Tuning a nanobody against a conjugative transposon protein

The target, a conjugative transposon protein from Bacillota: MELKYVVPNMEKTFGNLEYAGEGNIEQRRVNGRNTILSRSYNLYSDIQRADDIIVILPVEAGEKHFEVEKRVKLINSRITAEGYKIGNRGFTNYILHADDMIEA

The starting binder, a nanobody: QVQLVETGGGLVQPGGSLRLSCTASGFTFKNHMMHWVRQAPGKGLEWLSGIRPSGKRIFYADSVKGRFTISRDNAKNTLYLQMNSLQPDDTAVYFCAKRVTRSGRPGDYYWGQGTQVTVSS

Predicted complex (target, then binder):
């Protein structure tokens, strides 16, 4: 069986989330025009205190503009996993997705 | 380009105190969480403390909680670490750090050249 994603217990995994700024915009060039595929945002977590938290939102969520450190929550969060290597050592990259991000 | 310059290290006796400073440039300092990390001889990087942009939320590793105090002055683009009750195993190069904001990789920082702290009798 191959798992596509997991739905985390957000409170136990991340606790309170705060907005930390805009991230990258994923785009694809089609017929000379850029099409936005997704937007990412940086978040602070009370539990993941030393790590960057990056959430990927679909284009349908729109652009998000909050003040830094504004309390936020995610709608329908899920985590996917990707493997990668540094040298000969394997690691897992966990990618956080949500349908939307709103004020908490 | 991001620049972080640490100062204030030196030689102290066990039980002594030092105050480290870090001057930042090349980014909007007041908008970013800042960190102190250290690397002891022959050891990996150890995260010590972090402080949110406003300075209102502060975090410490258990190894330094109660002895070290992080603070920031956003008007001067400067991060501080007050270190009290220093012991020989606090001997390390201390770095001011800013996380690289990109997906997919744990533990990426911008950091300076560091400042040496040596605790010895």
């Amino acid at each position: 069986m191959e798992l596509k994603y997991v739905v985390p217990n957000m409170e136990k995994t991340f606790g309170n989330l705060e907005y930390a700024g805009e991230g990258n915009i994923e785009q694809r060039r089609v017929n000379g025009r850029n099409t936005i595929l997704s937007r990412s945002y940086n978040l602070y977590s009370d539990i993941q205190r030393a790590d960057d938290i990056i959430v990927i939102l679909p284009v349908e969520a729109g652009e998000k503009h909050f003040e830094v450190e504004k309390r936020v929550k995610l709608i329908n969060s899920r985590i996917t996993a990707e493997g990668y290597k540094i040298g000969n050592r394997g690691f897992t990259n966990y990618i956080l997705h949500a349908d939307d991000m709103i004020e908490a | 380009q991001v620049q972080l310059v640490e100062t204030g290290g030196g030689l102290v006796q066990p039980g002594g105190s030092l105050r480290l400073s870090c001057t930042a440039s090349g980014f909007t300092f007041k908008n970013h969480m800042m960190h102190w990390v250290r690397q002891a001889p022959g050891k990996g990087l150890e995260w010590l403390s972090g402080i949110r942009p406003s300075g209102k939320r502060i975090f410490y590793a258990d190894s330094v909680k109660g002895r070290f105090t992080i603070s920031r002055d956003n008007a001067k683009n400067t991060l501080y670490l007050q270190m009290n009750s220093l012991q020989p195993d606090d001997t390390a190069v201390y770095f001011c750090a800013k996380r690289v904001t990109r997906s997919g990789r744990p533990g990426d920082y911008y950091w300076g050249q560091g400042t040496q702290v040596t605790v010895s009798s």

The site combines target strands carrying Glu18, Tyr44 and Ile54 with loops carrying the acidic Asp46, Asp51, Asp52 and Glu69. Of the binder's three recognition loops, CDR1 rests on the target's Tyr44, CDR2 spans Glu18, Tyr44, Asp46 and Glu69, and CDR3 meets Asp51 and Asp52. Numbering is sequential along each chain and follows no antibody scheme.

All structures and outcomes here are computed, and none has been confirmed by experiment. Each candidate makes substitutions in the parent sequence, the best binder so far, and is compared with it.

1. Binder Thr101, in CDR3, only grazes the target's Asn42 and Asp52. Is the Thr101 to Arg candidate predicted to bind more tightly or more loosely? Far more tightly, and it becomes the parent sequence. Arginine packs against both residues, forms a salt bridge with Asp52, and hydrogen bonds to the target's Tyr44 and Ala20 backbone. Its reach and positive charge probably suit a polar patch that threonine is too short to engage.

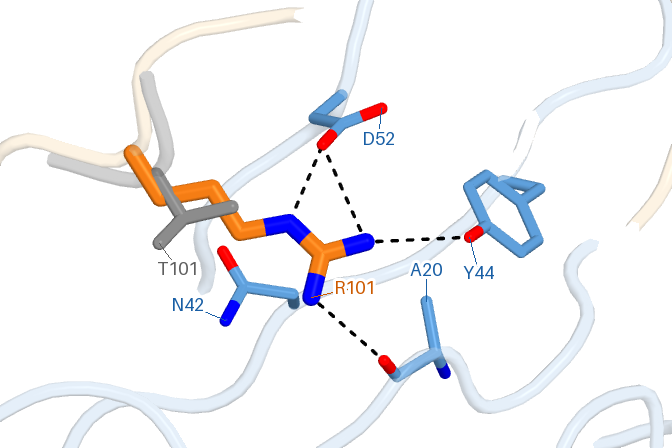
Thr101 to Arg beside target Ala20, Asn42, Tyr44 and Asp52, with the old side chain gray, the new one orange and target residues blue. Dashes in these pictures mark polar contacts in a single prediction; the discussion ignores those that don't recur across predictions.

2. Binder Gly104 makes a backbone hydrogen bond to the target's Asn93. Is Gly104 to Tyr worth keeping? Predicted binding is about the same, so the parent sequence stands. The ring lies against the target's Ile54, Asn93 and Ile95, and nearby binder residues gain contacts, but the original hydrogen bond disappears. These changes may offset each other.

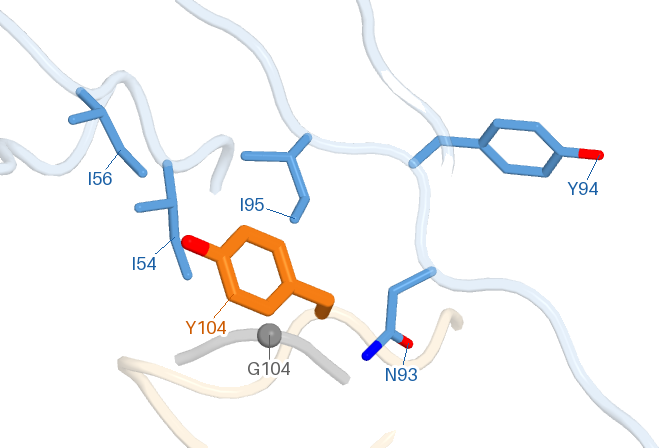
Gly104 to Tyr near target Ile54, Asn93 and Ile95, with the old binder laid onto the new pose.

3. Binder Arg101 engages the target's Ala20, Asn42, Tyr44 and Asp52. Is predicted binding gained or reduced with Arg101 to Lys? Greatly reduced, so arginine stays. Lysine retains the Asp52 salt bridge and the Ala20 bond but lets go of Asn42 and Tyr44. Charge alone seems insufficient: arginine's broad, flat tip can serve more partners at once.

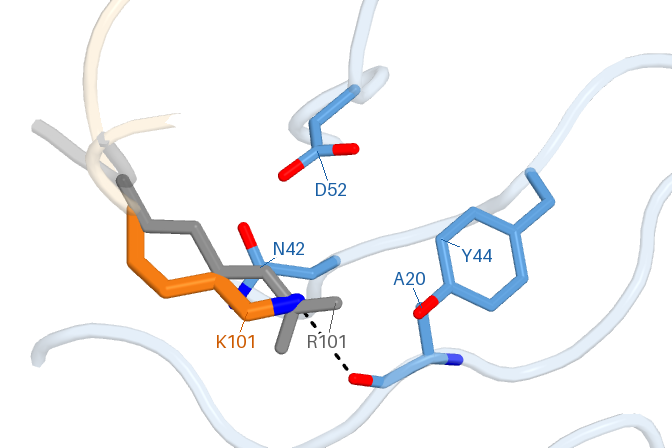
Arg101 to Lys among target Ala20, Asn42, Tyr44 and Asp52.

4. Binder Arg99 lies against the target's Asp51 and Asp52, with a salt bridge to Asp51 and a hydrogen bond to the Ala50 backbone. Does Arg99 to Leu tighten or loosen the modelled binding? It loosens it and is set aside. Leucine still touches both aspartates but makes neither polar link, which suggests that this acidic loop prefers a positive partner.

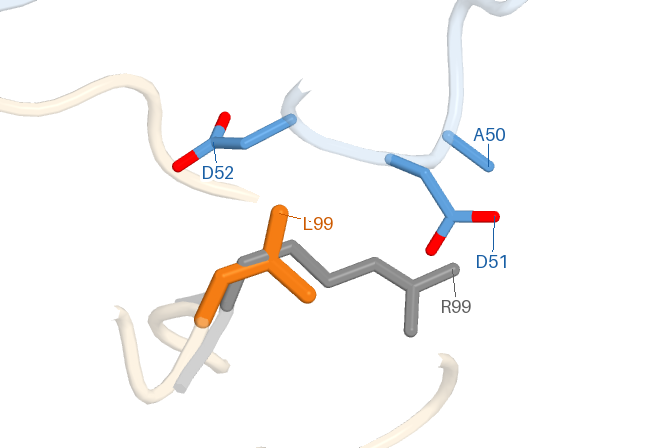
Arg99 to Leu beside target Ala50, Asp51 and Asp52.

5. Binder Arg57, in CDR2, currently rests on the target's Glu18 and forms a salt bridge with it. Should Arg57 to Lys be kept or tossed? Kept: predicted binding improves, giving a new parent sequence. Lysine pairs with both Glu18 and Asp46 of the target, and binder Arg52 also picks up Asp46. The smaller tip may help the two share these acids, though the contacts do not settle the reason.

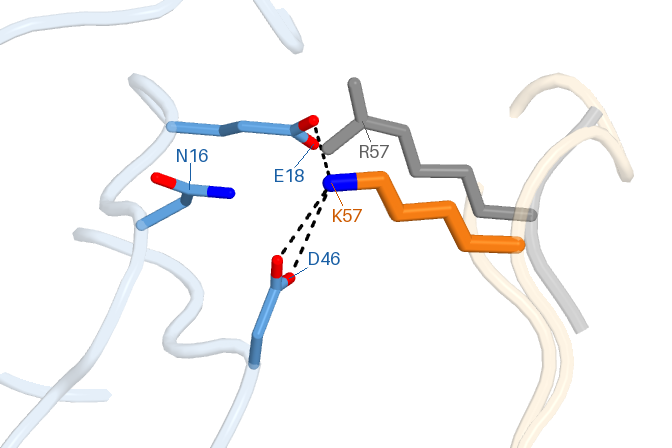
Arg57 to Lys near target Asn16, Glu18 and Asp46.

6. Binder His35 touches target Ala50, binder Arg52 holds target Glu18, Tyr44, Ser45 and Asp46, and binder Arg101 occupies the patch around target Asp52. What becomes of binding with His35 to Val, Arg52 to Gln and Arg101 to Leu together? It is predicted to fall steeply, and the candidate is dropped. No reliable bound structure emerges. Removing two well-connected positive charges is a plausible cause, but no single substitution can be blamed.

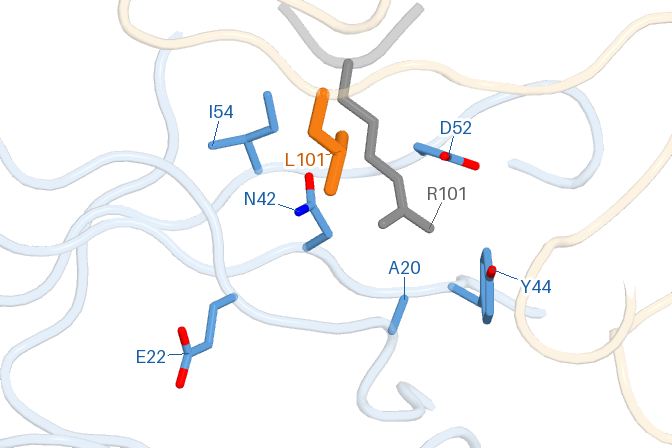
Arg101 to Leu near target Asn42, Tyr44 and Asp52, with the candidate laid onto the earlier design's pose.

7. In the binder's CDR3, Arg102 brushes target Ile54, Gly104 brushes target Asn93 and Tyr94, and Gly107 has no lasting partner. Do Arg102 to Gly, Gly104 to Tyr and Gly107 to Leu give a tighter or looser predicted complex? A tighter one, and all three enter the parent sequence. Tyr104 covers the target's Ile54, Asn93 and Ile95, Leu107 makes a backbone hydrogen bond to target Asp51, and Gly102 hardly touches anything. Since the tyrosine alone made little difference earlier, the gain probably involves at least one of its companions, perhaps through the loop's shape.

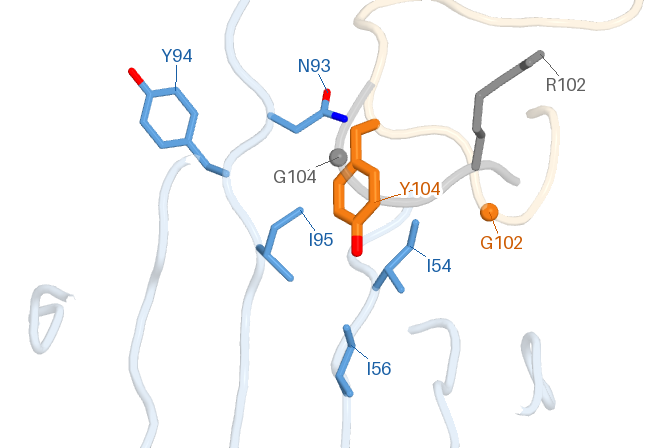
Gly104 to Tyr and Arg102 to Gly near target Ile54, Asn93 and Ile95.

8. Binder Arg52 forms salt bridges with the target's Glu18 and Asp46, leans on Tyr44 and bonds to the Ser45 backbone. Is Arg52 to Ile one to keep? No, predicted binding is far weaker. Isoleucine finds no stable contact, the binder shifts, and its Lys57 loses target Asp46. The arginine appears to anchor CDR2 in a way that a short, nonpolar side chain cannot.

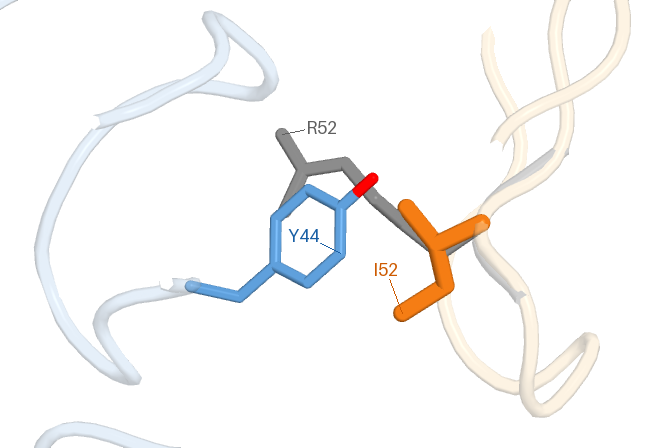
Arg52 to Ile near target Tyr44, with the old binder laid onto the new pose.

9. Binder Arg99 and Arg101 pair with target Asp51 and Asp52 respectively, while binder Arg105 skims target Asp51, Tyr84 and Ile86. Does expected affinity rise or fall with Arg99 to Phe, Arg101 to His and Arg105 to His? It falls sharply, and none is kept. Phe99 lies against both aspartates and His105 against Tyr84, while His101 scarcely reaches target Asn42. The packing apparently cannot replace two salt bridges, although the individual effects cannot be separated.

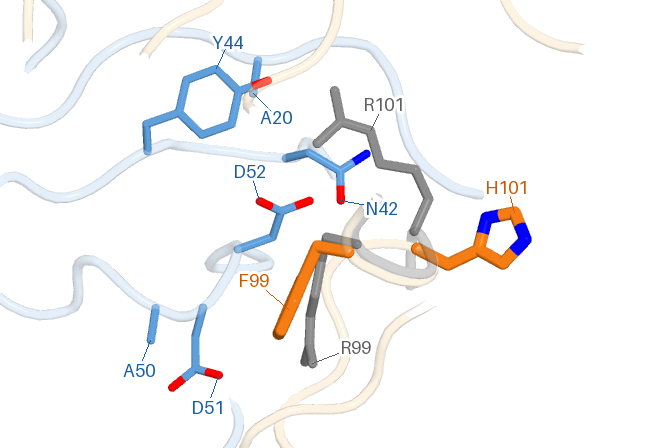
Arg101 to His and Arg99 to Phe near target Asn42, Asp51 and Asp52.

10. Binder Lys57 pairs with target Glu18 and Asp46, and binder Arg99 and Arg101 with target Asp51 and Asp52. Would Lys57 to Arg, Arg99 to Lys and Arg101 to His make the binder hold more tightly or more loosely? More loosely, by prediction, so the parent sequence stays. Positions 57 and 99 keep their salt bridges. His101 hydrogen bonds to target Asn42 and Asp52 but lacks arginine's salt bridge and its links to target Ala20 and Tyr44. That loss may contribute, as may undoing the favorable substitution at 57.

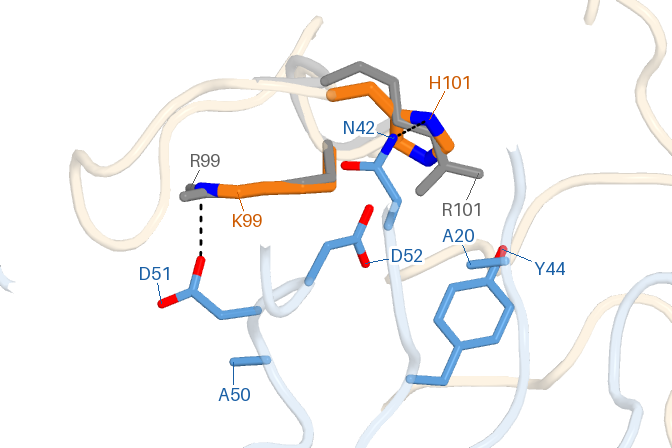
Arg101 to His and Arg99 to Lys near target Asn42, Asp51 and Asp52.

11. Binder Tyr104 covers target Ile54, Asn93 and Ile95, while binder Gly102 grazes target Asn42 and Ile54, and binder Pro106 grazes target Asp51. Should Gly102 to Pro, Tyr104 to Leu and Pro106 to Lys stay or go? They go, as modelled binding is much worse. Pro102 meets Ile54, Leu104 reaches only Ile95, Lys106 finds no regular partner, and binder Leu107 loses its bond to Asp51. Moving a rigid proline while removing the ring may spoil the loop's fit.

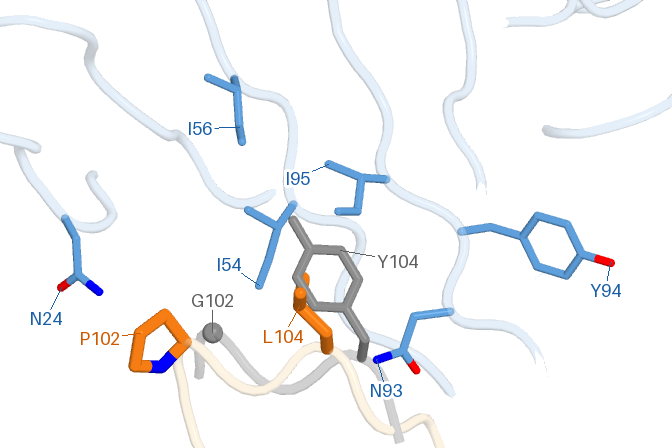
Tyr104 to Leu and Gly102 to Pro near target Ile54, Asn93 and Ile95.

12. Binder His35, in CDR1, sits against the target's Ala50. Is predicted binding gained or lost with His35 to Tyr? Neither to any clear degree, and histidine remains. Tyrosine makes the same contact, although binder Arg52 loses its bond to the target's Ser45 backbone. Either ring seems adequate against the small alanine.

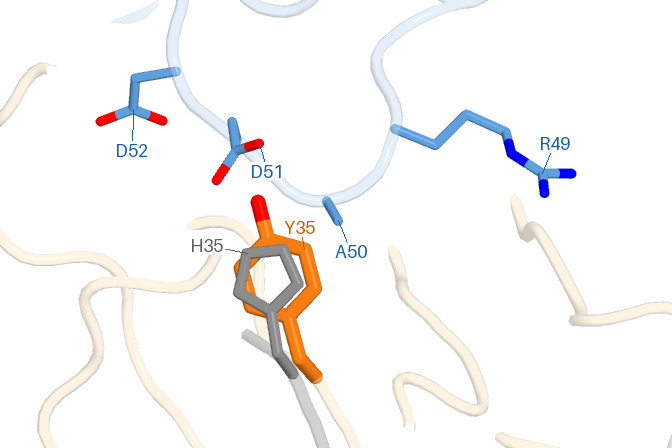
His35 to Tyr beside target Arg49, Ala50, Asp51 and Asp52.

13. Binder Met33 and Arg52 both touch target Tyr44, Arg52 also pairs with target Glu18 and Asp46, and binder Arg105 makes only glancing contacts. Is binding expected to be tighter or looser with Met33 to Leu, Arg52 to Gln and Arg105 to Met? Far looser, so the candidate is discarded. Its placement on the target is too uncertain to read contacts from. Losing Arg52 could be enough, judging by candidate 8, but glutamine is not tested alone.

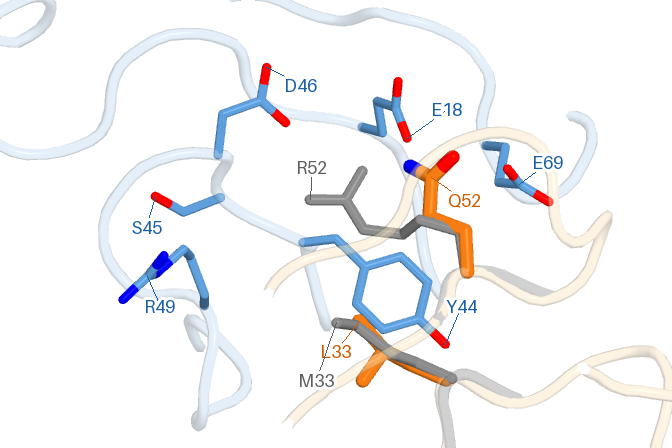
Arg52 to Gln and Met33 to Leu near target Glu18, Tyr44 and Asp46, with the candidate laid onto the earlier design's pose.

14. Binder Pro53, in CDR2, nestles against the target's Tyr44, Val68 and Glu69. Does Pro53 to Arg earn a place? No, predicted binding worsens greatly, and no dependable arrangement of the two proteins is found. Despite the nearby negative charge of Glu69, arginine may be too bulky here, or the loop may need proline's stiffness.

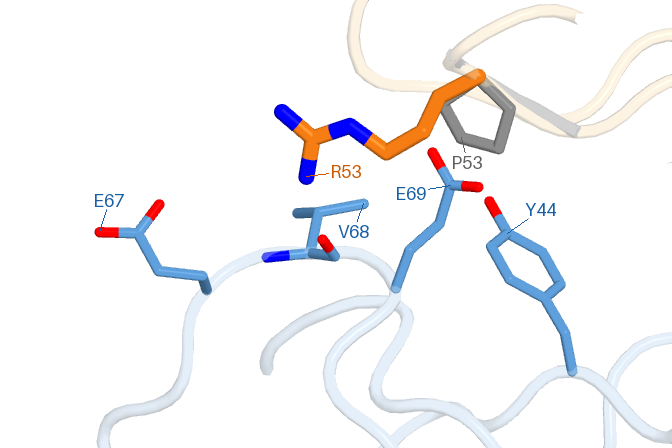
Pro53 to Arg near target Tyr44, Val68 and Glu69, with the candidate laid onto the earlier design's pose.

15. With binder Pro53 still against target Tyr44, Val68 and Glu69, does Pro53 to Ile raise or lower the computed affinity? It lowers it a great deal, so proline stays. Isoleucine touches Val68 and Glu69, adding a backbone hydrogen bond to the latter, but misses Tyr44. Binder Arg52 and Lys57 both lose their salt bridges to target Asp46, suggesting that proline helps position its neighbors.

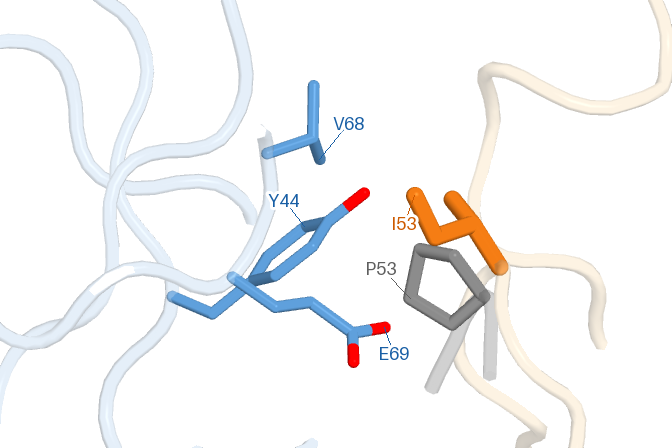
Pro53 to Ile beside target Tyr44, Val68 and Glu69.

16. Binder Arg99 touches the target's Asp51 and Asp52 and forms a salt bridge with the former. Does Arg99 to Lys, on its own, strengthen or weaken the predicted hold? It is about as strong as before, and the parent sequence is retained. Lysine preserves the salt bridge and the Asp52 contact. Set beside the leucine result, this points to positive charge as the main requirement.

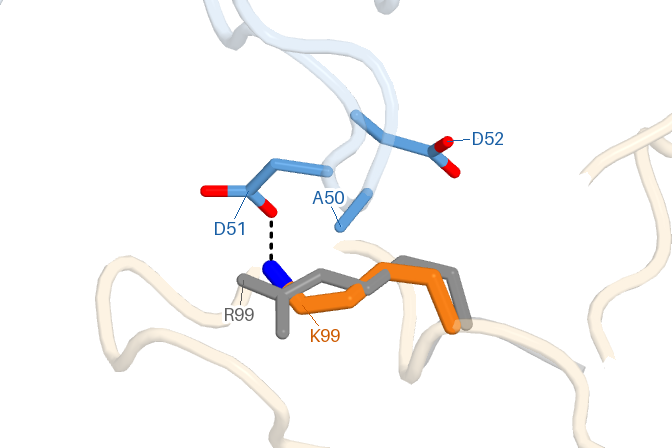
Arg99 to Lys beside target Ala50, Asp51 and Asp52.

17. Binder Gly102 makes only faint contact with the target's Asn42 and Ile54. Is Gly102 to Met a substitution to keep or toss? Either would do, since predicted binding hardly moves, and glycine stays. Methionine settles against the target's Gly23, Asn24 and Ile54, and the contacts do not explain why this brings no benefit.

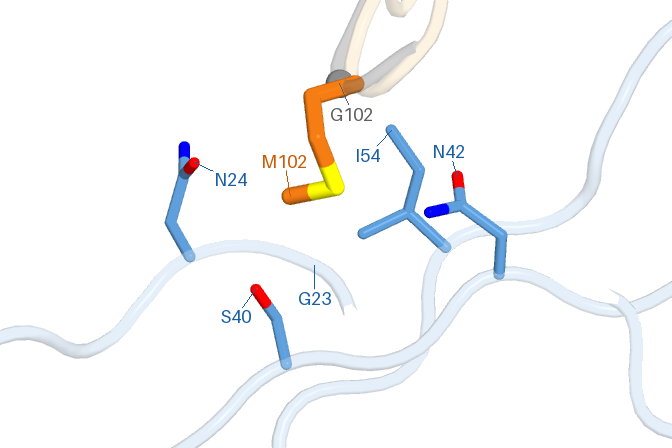
Gly102 to Met near target Gly23, Asn24, Asn42 and Ile54.

18. Would Pro53 to Asn, at the binder position facing target Tyr44, Val68 and Glu69, give tighter or looser binding? The prediction is looser, and the substitution is left out. Asparagine packs against Tyr44 and Val68 and forms hydrogen bonds with Tyr44 and Glu69, while binder Arg101 loses its packing against target Ala20. Keeping Tyr44 and the CDR2 salt bridges may be why it costs less than isoleucine, though it lacks proline's rigidity.

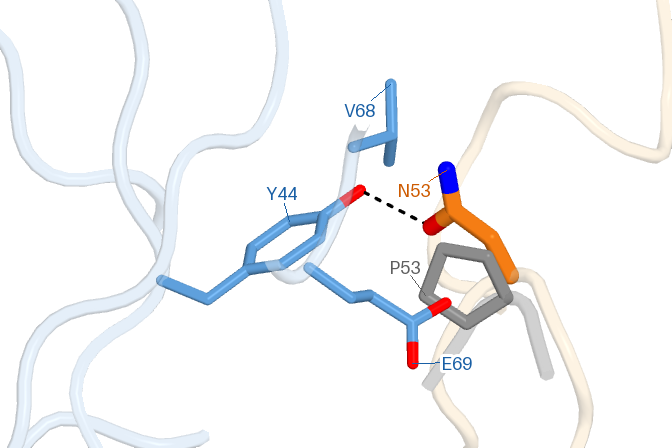
Pro53 to Asn beside target Tyr44, Val68 and Glu69.

The best design is candidate 7, predicted to bind far better than the start. It carries Arg57 to Lys, Thr101 to Arg, Arg102 to Gly, Gly104 to Tyr and Gly107 to Leu.

Its sequence: QVQLVETGGGLVQPGGSLRLSCTASGFTFKNHMMHWVRQAPGKGLEWLSGIRPSGKKIFYADSVKGRFTISRDNAKNTLYLQMNSLQPDDTAVYFCAKRVRGSYRPLDYYWGQGTQVTVSS

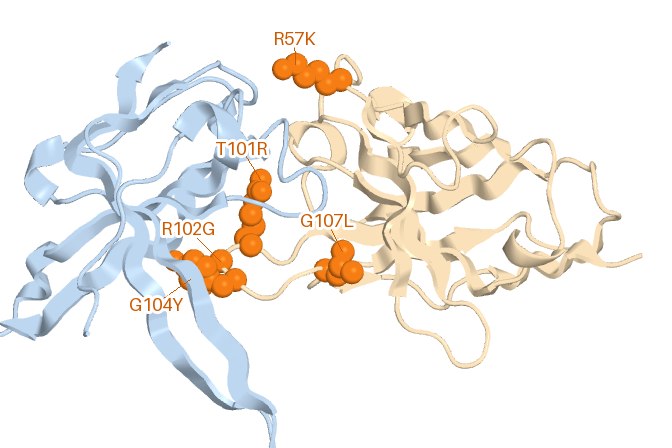
The whole final complex, with the target pale blue, the binder pale orange and side chains that differ from the start as orange spheres.

The predictions favor a binder that meets this target's acidic residues with well-placed positive charges. Binder position 101 calls for arginine, which joins the target's Ala20, Asn42, Tyr44 and Asp52 as lysine does not. Binder Arg52 anchors CDR2 on target Glu18 and Asp46, with lysine preferred alongside it at 57. Position 99 accepts either arginine or lysine opposite target Asp51.

They also favor proline at binder position 53, against target Tyr44, Val68 and Glu69, and tyrosine at 104 over target Ile54 and Ile95, whose benefit appears only as part of a wider CDR3 change. There is some latitude at 35 (histidine or tyrosine) and 102 (glycine or methionine). The changes to avoid are replacing Pro53 or Arg101, removing the charge at 52 or 99, and moving the CDR3 proline while giving up the ring at 104.